# A minibinder against the aldolase AraD

The target was ribulose-5-phosphate 4-epimerase/fuculose-1-phosphate aldolase AraD from Methanonatronarchaeia: MNKVGDIVKIVKCMGNNSFFPGYSGNISVYEDPLLLISSSGTDLKNITTSDFVFLECRLDSFQLKQRGGGLVPSSETPLHIKTYEKTGPGCILHSHPDYSVVLSEKIDEIEFRSEGALELIGNKIEVLPEFDAGSLELAEKVSDYLKKNEVALVRNHGLFVKTDSLERAVSLTETVERDARQYYLELVIDG

The starting binder was a 64-residue miniprotein: MDPDLWYLLVDPDNPGQRQLRDPDEQPVREIDAEARRLGFPAVPVVANPTLAEVLAAVEAHRAQ

This is the structural model for those sequences.
Amino acid sequence: MNKVGDIVKIVKCMGNNSFFPGYSGNISVYEDPLLLISSSGTDLKNITTSDFVFLECRLDSFQLKQRGGGLVPSSETPLHIKTYEKTGPGCILHSHPDYSVVLSEKIDEIEFRSEGALELIGNKIEVLPEFDAGSLELAEKVSDYLKKNEVALVRNHGLFVKTDSLERAVSLTETVERDARQYYLELVIDG
Amino acid sequence: MDPDLWYLLVDPDNPGQRQLRDPDEQPVREIDAEARRLGFPAVPVVANPTLAEVLAAVEAHRAQ
């Protein structure tokens, strides 16, 4: 089980790899009935303990509250909750990896060739259709996909990773982006 | 307030939603002032908690 301080440390270590441009991305950890989730507007590269909101909620009836004065959970909270409802406890890491996102704008799948990606993920990742960030359509599509996959790449948006441990979520995120970069370089060389 | 503990700020109008404060990031007097400004009771929890420990603190507070 992760301590909150360990979650902060792990996420900050990713900040040096340009996974969270601007204020993009979000993270949650769920152990029924408690959801820890990053607040709206959090800079994950500089995340602190105070950037988290703890939600005690029923997964099937959650609504975001619009109250001033306190932190507001991430606008993608519905996606996180829907995924936990369908897949059980764990963690979800959402990032905007540069090569993965750029390729997702142009092609329908990215081929993986490294031994690491083949072992951890498979020989490719499909690009899911584009939906508005924070929309119910995005939440339904991504959560359905994550019932059978640990990683979901969304066109013109980013990567969603659902795993049992944050360390694994980071590893899968880094693996997808590394192979996406290698695939991009292959396309350049062949073109 | 004990600087060796962490604190959950509990929104009384949304008690299912809480925010965590670490005295190493924000001195306890500033946490206390923030809690009073927001009208959010500050519930003590062990330092650097797991989610299970956060839940235990919530449940202990409700029993009062």
């Amino acid at each position: 089980m992760n301590k909150v301080g360990d979650i902060v440390k792990i996420v900050k270590c990713m900040g040096n790899n340009s996974f969270f441009p601007g204020y993009s991305g979000n993270i949650s950890v769920y152990e029924d009935p408690l959801l820890l989730i990053s607040s709206s507007g959090t800079d994950l590269k500089n995340i602190t303990t105070s950037d988290f909101v703890f939600l005690e909620c029923r997964l099937d009836s959650f609504q975001l509250k619009q109250r001033g004065g306190g932190l507001v959970p991430s606008s993608e909270t519905p996606l996180h909750i829907k995924t936990y409802e369908k897949t059980g406890p764990g963690c979800i890491l959402h990032s905007h990896p540069d090569y993965s996102v750029v390729l997702s704008e142009k092609i329908d799948e990215i081929e993986f060739r490294s031994e690491g990606a083949l072992e951890l993920i498979g020989n490719k990742i499909e690009v899911l259709p584009e939906f508005d960030a924070g929309s119910l359509e995005l939440a339904e599509k991504v959560s359905d996909y994550l019932k059978k996959n640990e990683v979901a790449l969304v066109r013109n948006h980013g990567l969603f990773v659902k795993t049992d441990s944050l360390e694994r979520a980071v590893s899968l995120t880094e693996t997808v982006e590394r192979d996406a970069r290698q695939y991009y370089l292959e396309l350049v060389i062949d073109g | 307030m004990d600087p060796d503990l962490w604190y959950l700020l509990v929104d009384p109008d949304n008690p299912g939603q809480r925010q965590l404060r670490d005295p190493d990031e924000q001195p306890v007097r500033e946490i206390d002032a923030e809690a009073r400004r927001l009208g959010f009771p500050a519930v003590p929890v062990v330092a650097n908690p797991t989610l299970a420990e956060v839940l235990a603190a919530v449940e202990a507070h409700r029993a009062q």

The site centred on the target's strand from F52 to E56, which paired with the binder's second strand. The binder's second helix covered target L34, L36 and F54, while its loops reached the target's N-terminus, T49 and K65. All structures and binding changes here were computed, not measured. Each round made replacements in the binder's parent sequence, the best design up to that point.

## The rim and the hydrophobic patch

Round 1 tried E25→F, which was predicted to bind worse and was dropped. The glutamate had hydrogen-bonded to target T49 and S50, whereas the ring only grazed T49. Binder W6, L20 and R21 also lost contacts, suggesting that the ring unsettled this edge.

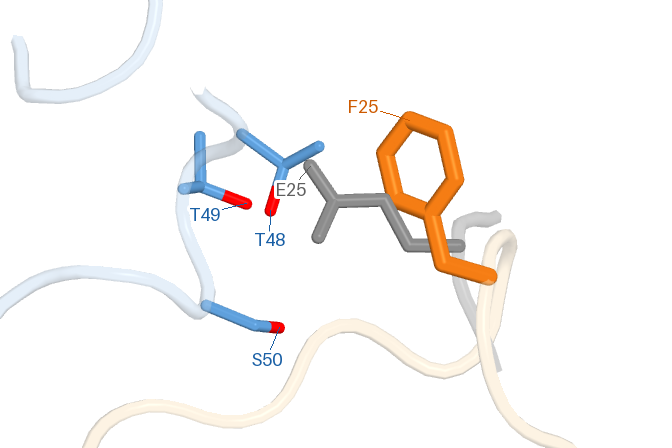
E25→F beside target T48, T49 and S50, with the old side chain gray, the new one orange and target residues blue. The close-ups each come from a single predicted structure, whose polar contacts are dashed; a bond that most other predictions lack is treated as absent in the text.

In round 2, L51→M left predicted affinity about level, and leucine stayed. Methionine traded target V29 for L35 but still lay against E31, L34, L36 and F54. Either flexible hydrophobic side chain apparently suited the patch.

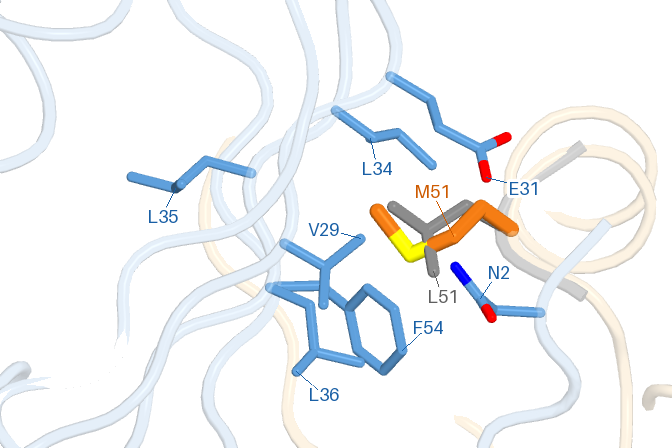
L51→M among target V29, E31, L34, L35, L36 and F54.

## The paired strand and its flanks

Round 3 combined N14→D with Q17→K and was predicted to bind better, becoming the parent sequence. Aspartate turned a simple contact with target K65 into a salt bridge. Lysine kept glutamine's contacts with target V53, L55 and the L71 backbone, and added a hydrogen bond to the G69 backbone. Either replacement could have supplied the gain.

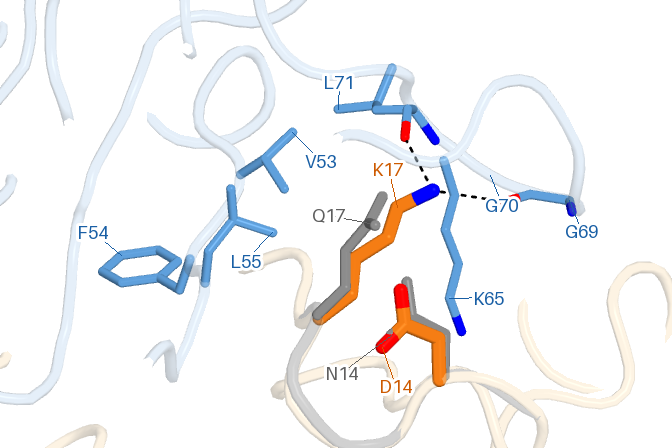
Q17→K and N14→D with target V53, L55, K65, G69 and L71.

R21→G, D22→E and L55→I, in round 4, came out far behind in the prediction and were discarded. The old residues had touched target S50, T49 (faintly), and P33 and E56, respectively. The variant could not be placed reliably, so its contacts offered no explanation.

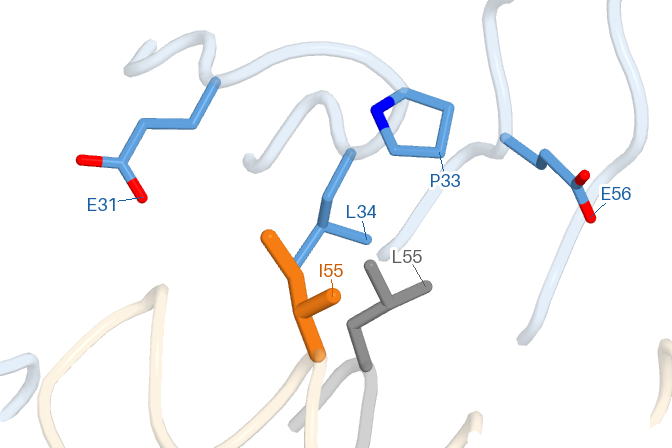
L55→I near target E31, P33, L34 and E56.

Round 5 brought Q19→Y, E25→G and A52→E, and predicted affinity was far lower. Q19 and E25 had hydrogen-bonded to target L71 and T49, while A52 had just brushed target E31. A new negative charge there might have been repelled, but the binding position was too uncertain to tell. None was kept.

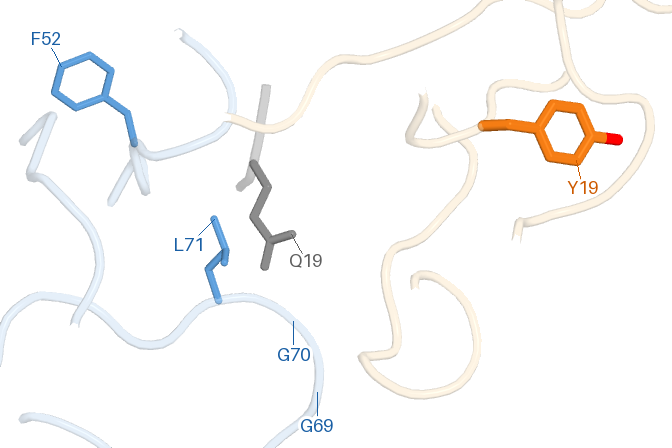
Q19→Y, laid onto the earlier design's pose, near target F52, G69, G70 and L71.

Round 6 paired K17→V with Q19→L, which was predicted to bind more weakly and was set aside. Valine reached only target L55, and leucine touched V53 and L71. The hydrogen bonds from these positions to the target's G69 and L71 backbone disappeared, a plausible cost of removing polar tips.

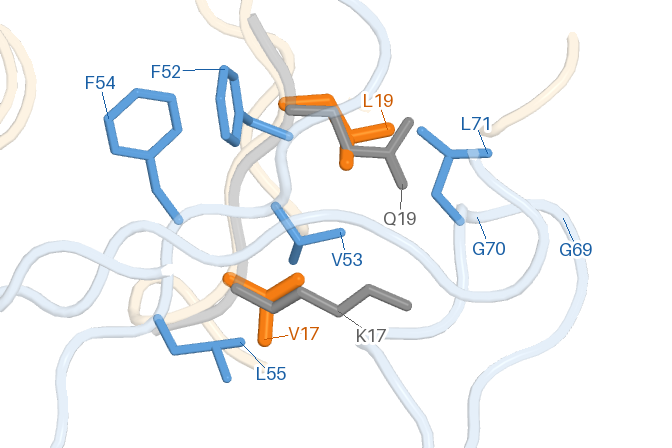
K17→V and Q19→L beside target V53, L55, G69, G70 and L71.

In round 7, K17→R came out behind in the prediction, so lysine remained. Arginine still lay across target V53 and L55, but bonded to the backbone of K65 instead of G69 and L71. Where the tip landed seemed to matter more than charge alone.

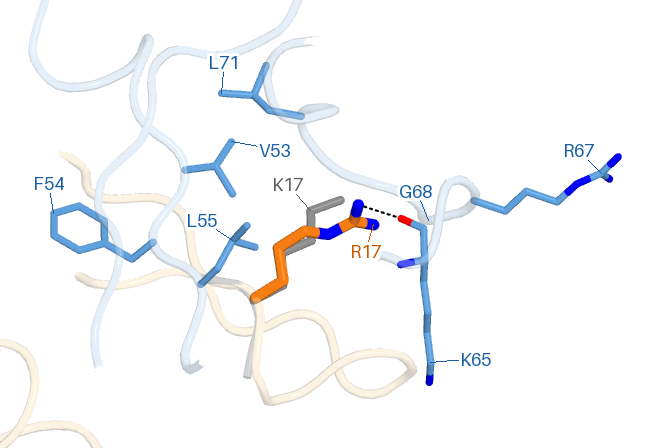
K17→R with target V53, L55, K65 and L71.

R21→F, in round 8, made little predicted difference and was not adopted. The ring rested against target S50 as arginine had, while binder Q19 moved its hydrogen bond from target L71 to S50. Position 21 apparently did not need a charge.

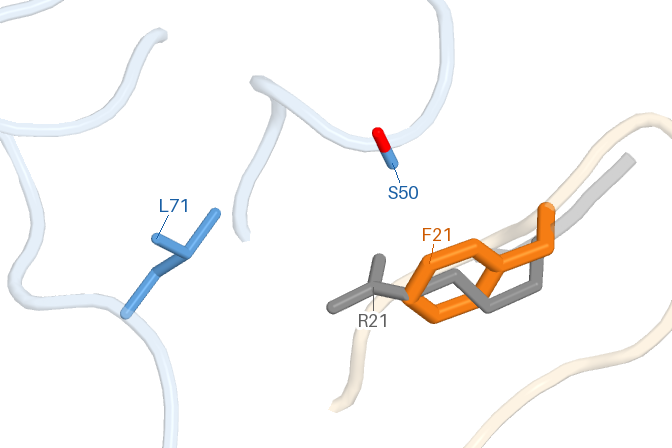
R21→F near target S50 and L71.

Round 9 tested R18→F, which was predicted to bind more tightly and entered the parent sequence. The backbone hydrogen bond to target F54 survived. Arginine's salt bridge with target E56 gave way to a ring nestled against L34 and F54, and covering those hydrophobic side chains was probably worth more than the ion pair.

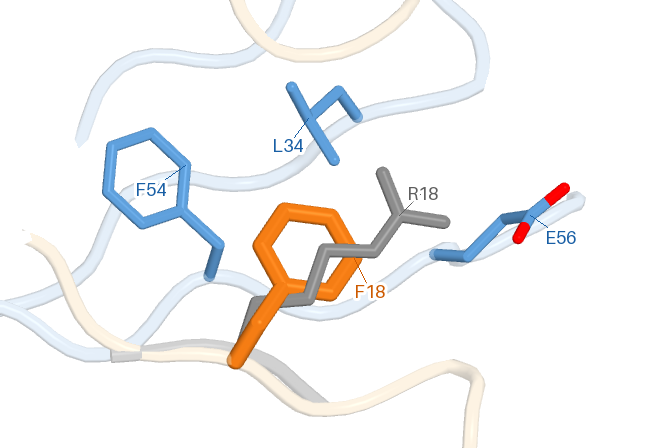
R18→F beside target L34, F54 and E56.

## The loops and the second helix

With N48→D in round 10, predicted binding was essentially unchanged, and asparagine stayed. Both residues touched target K3 and hydrogen-bonded to the G5 backbone. The added charge formed no salt bridge with that lysine.

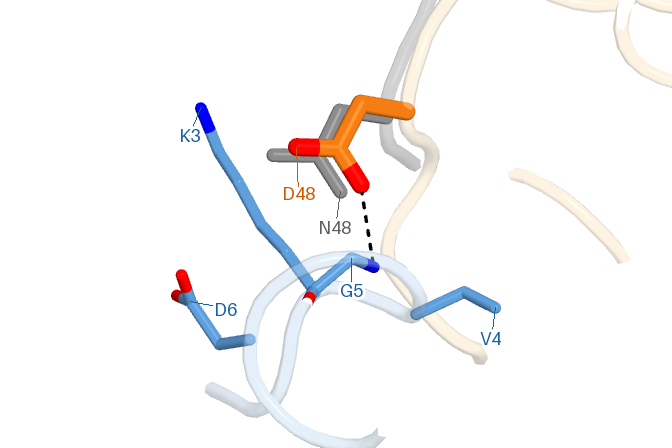
N48→D beside target K3, V4, G5 and D6.

Round 11 joined D14→N, V54→I and E59→R, came out ahead in the prediction, and supplied the next parent sequence. D14 had by then only grazed target K65 and R67, whereas the restored asparagine touched L64 and K65 and bonded to the K65 backbone. Isoleucine put a larger hydrophobic group against the same target L34 and F54. Arginine formed a salt bridge with target E56, where glutamate had made no lasting contact. Their separate contributions remained unknown.

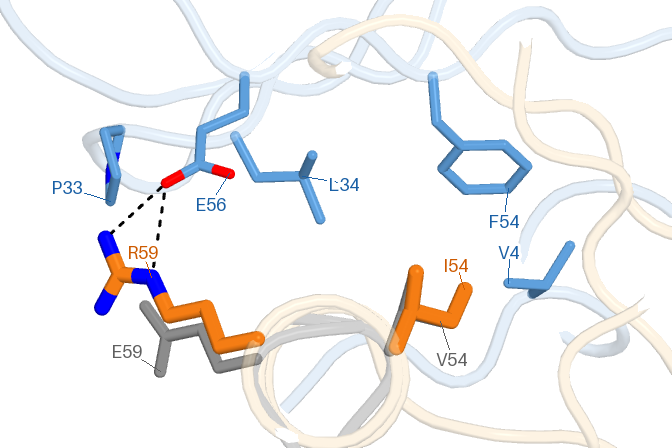
V54→I and E59→R with target L34, F54 and E56.

## The strand and its neighbouring loops

L20→W, in round 12, was predicted to bind far worse and was rejected. Tryptophan retained leucine's contacts with target V4 and F54 and even added a hydrogen bond to T49. These contacts did not explain the drop, though the ring may have been too bulky for the space.

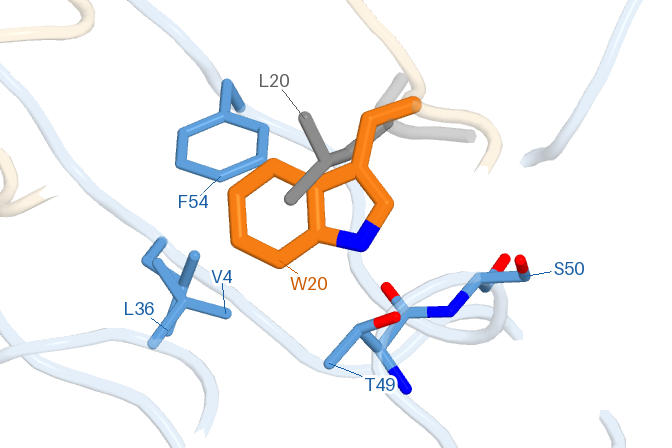
L20→W among target V4, L36, T49, S50 and F54.

Round 13 tried R21→Y, and predicted affinity held about steady, leaving arginine in place. Tyrosine leaned against target S50 without arginine's hydrogen bond to its backbone. As with phenylalanine, the position seemed tolerant of a ring.

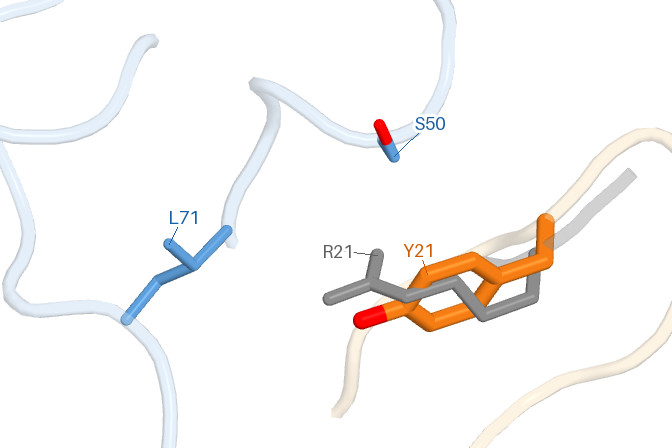
R21→Y near target S50 and L71.

In round 14, N14→Q, K17→V and Q19→P were predicted to bind far more weakly and were abandoned. Glutamine lost the hydrogen bond to target K65, valine touched only L55, and neither valine nor proline bonded to L71. Proline, lacking a backbone NH, may also have strained the strand, but no single cause was isolated.

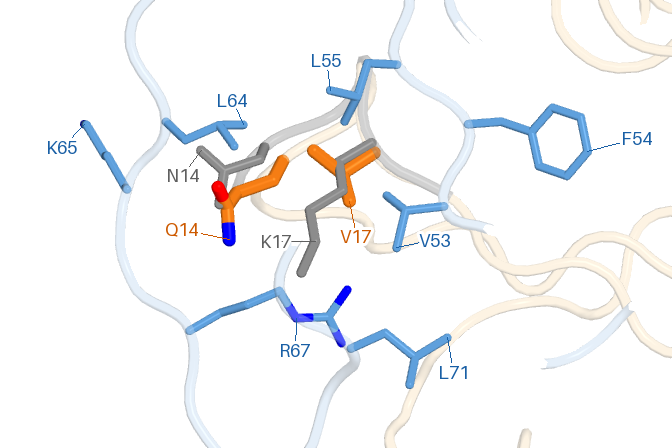
K17→V and N14→Q with target V53, L55, L64, K65 and L71.

Round 15 made W6→Q, L20→F and L55→N, which lowered predicted affinity and went no further. Position 6 let go of target T49, position 20 exchanged V4 for T49 while keeping F54, and position 55 exchanged E56 for L34 while keeping P33. Binder L51 also lost target L34, and binder R59 lost its salt bridge, so the cost may have been spread widely.

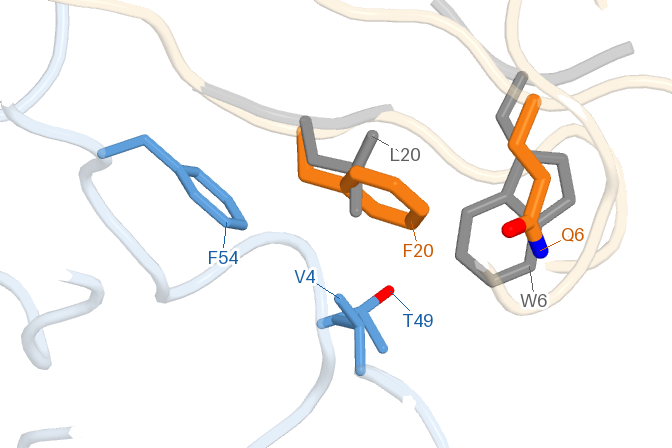
L20→F and W6→Q near target V4, T49 and F54.

D13→E, G16→N and E25→L, in round 16, came out about even in the prediction and were not retained. Glutamate turned a contact with target R67 into a salt bridge, and asparagine kept the backbone bond to E56. Leucine swapped a hydrogen bond to target S50 for contact with T48, while binder N14 lost its bond to K65. Gains and losses may have cancelled.

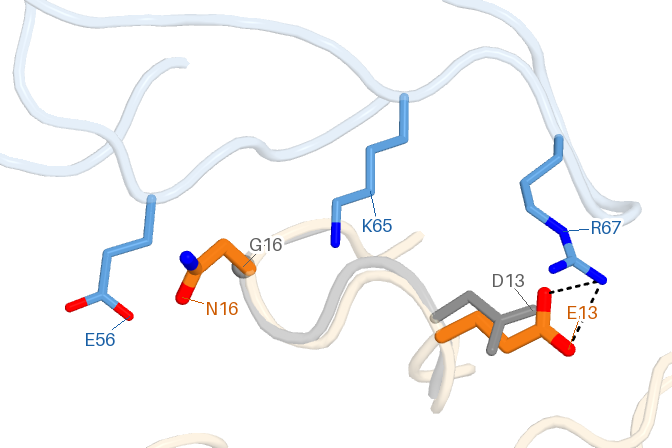
G16→N and D13→E with target E56, K65 and R67.

Round 17 combined G16→V, N48→K and T50→F, which were predicted to bind far worse and left the parent sequence unchanged. G16 had bonded to the target's E56 backbone, N48 to the G5 backbone, and T50 had lain against M1, N2 and K3. Lysine near target K3 might have been unfavourable, but no dependable binding arrangement emerged to show why.

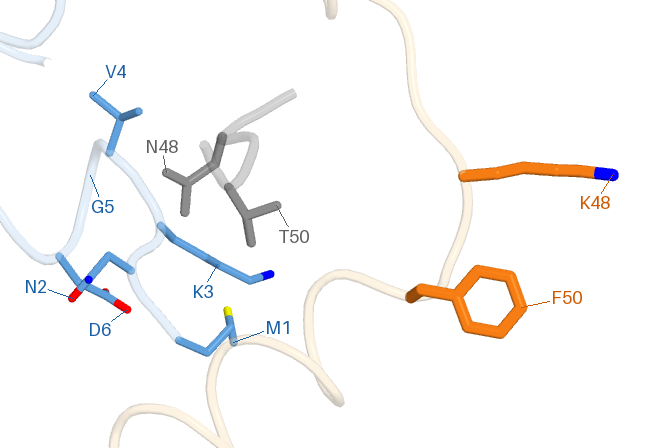
N48→K and T50→F, laid onto the earlier design's pose, along target M1 to D6.

## What the target asked of a binder

The best design overall came from round 11: MDPDLWYLLVDPDNPGKFQLRDPDEQPVREIDAEARRLGFPAVPVVANPTLAEILAAVRAHRAQ

It carried Q17→K, R18→F, V54→I and E59→R, with position 14 back at asparagine. It was predicted to bind far better than the start, with a confidently modelled interface.

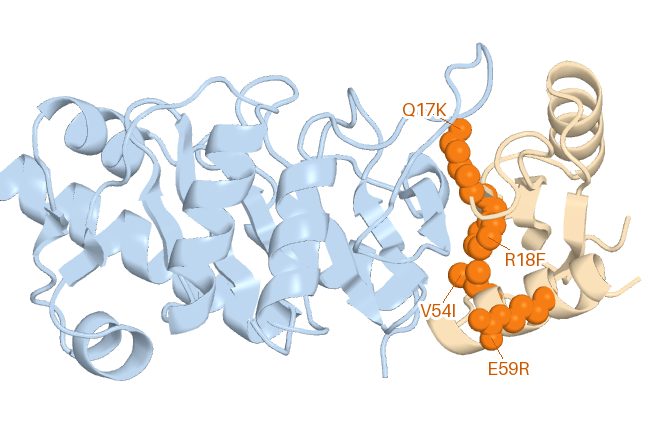
The final complex, with the target pale blue, the binder pale orange and side chains that differ from the start as orange spheres.

The predictions favored a binder anchored by backbone hydrogen bonds, from positions 16 and 18 to target E56 and F54, and from P49 to target V4. They favored hydrophobic cover over target L34, L36 and F54: phenylalanine at 18, the clearest single gain, with leucine at 20, leucine or methionine at 51, and isoleucine at 54, though that was tested only in combination.

Around this core, the favored design used polar tips to reach the target's backbone, with N14 bonding to K65, and K17 and Q19 to L71. Binder R59 and R62 answered the charge of target E56. Position 21 tolerated aromatic rings, and 48 accepted asparagine or aspartate.

The predictions argued against tryptophan at 20, arginine at 17 and phenylalanine at 25, and against combinations that stripped the polar side chains from both 17 and 19.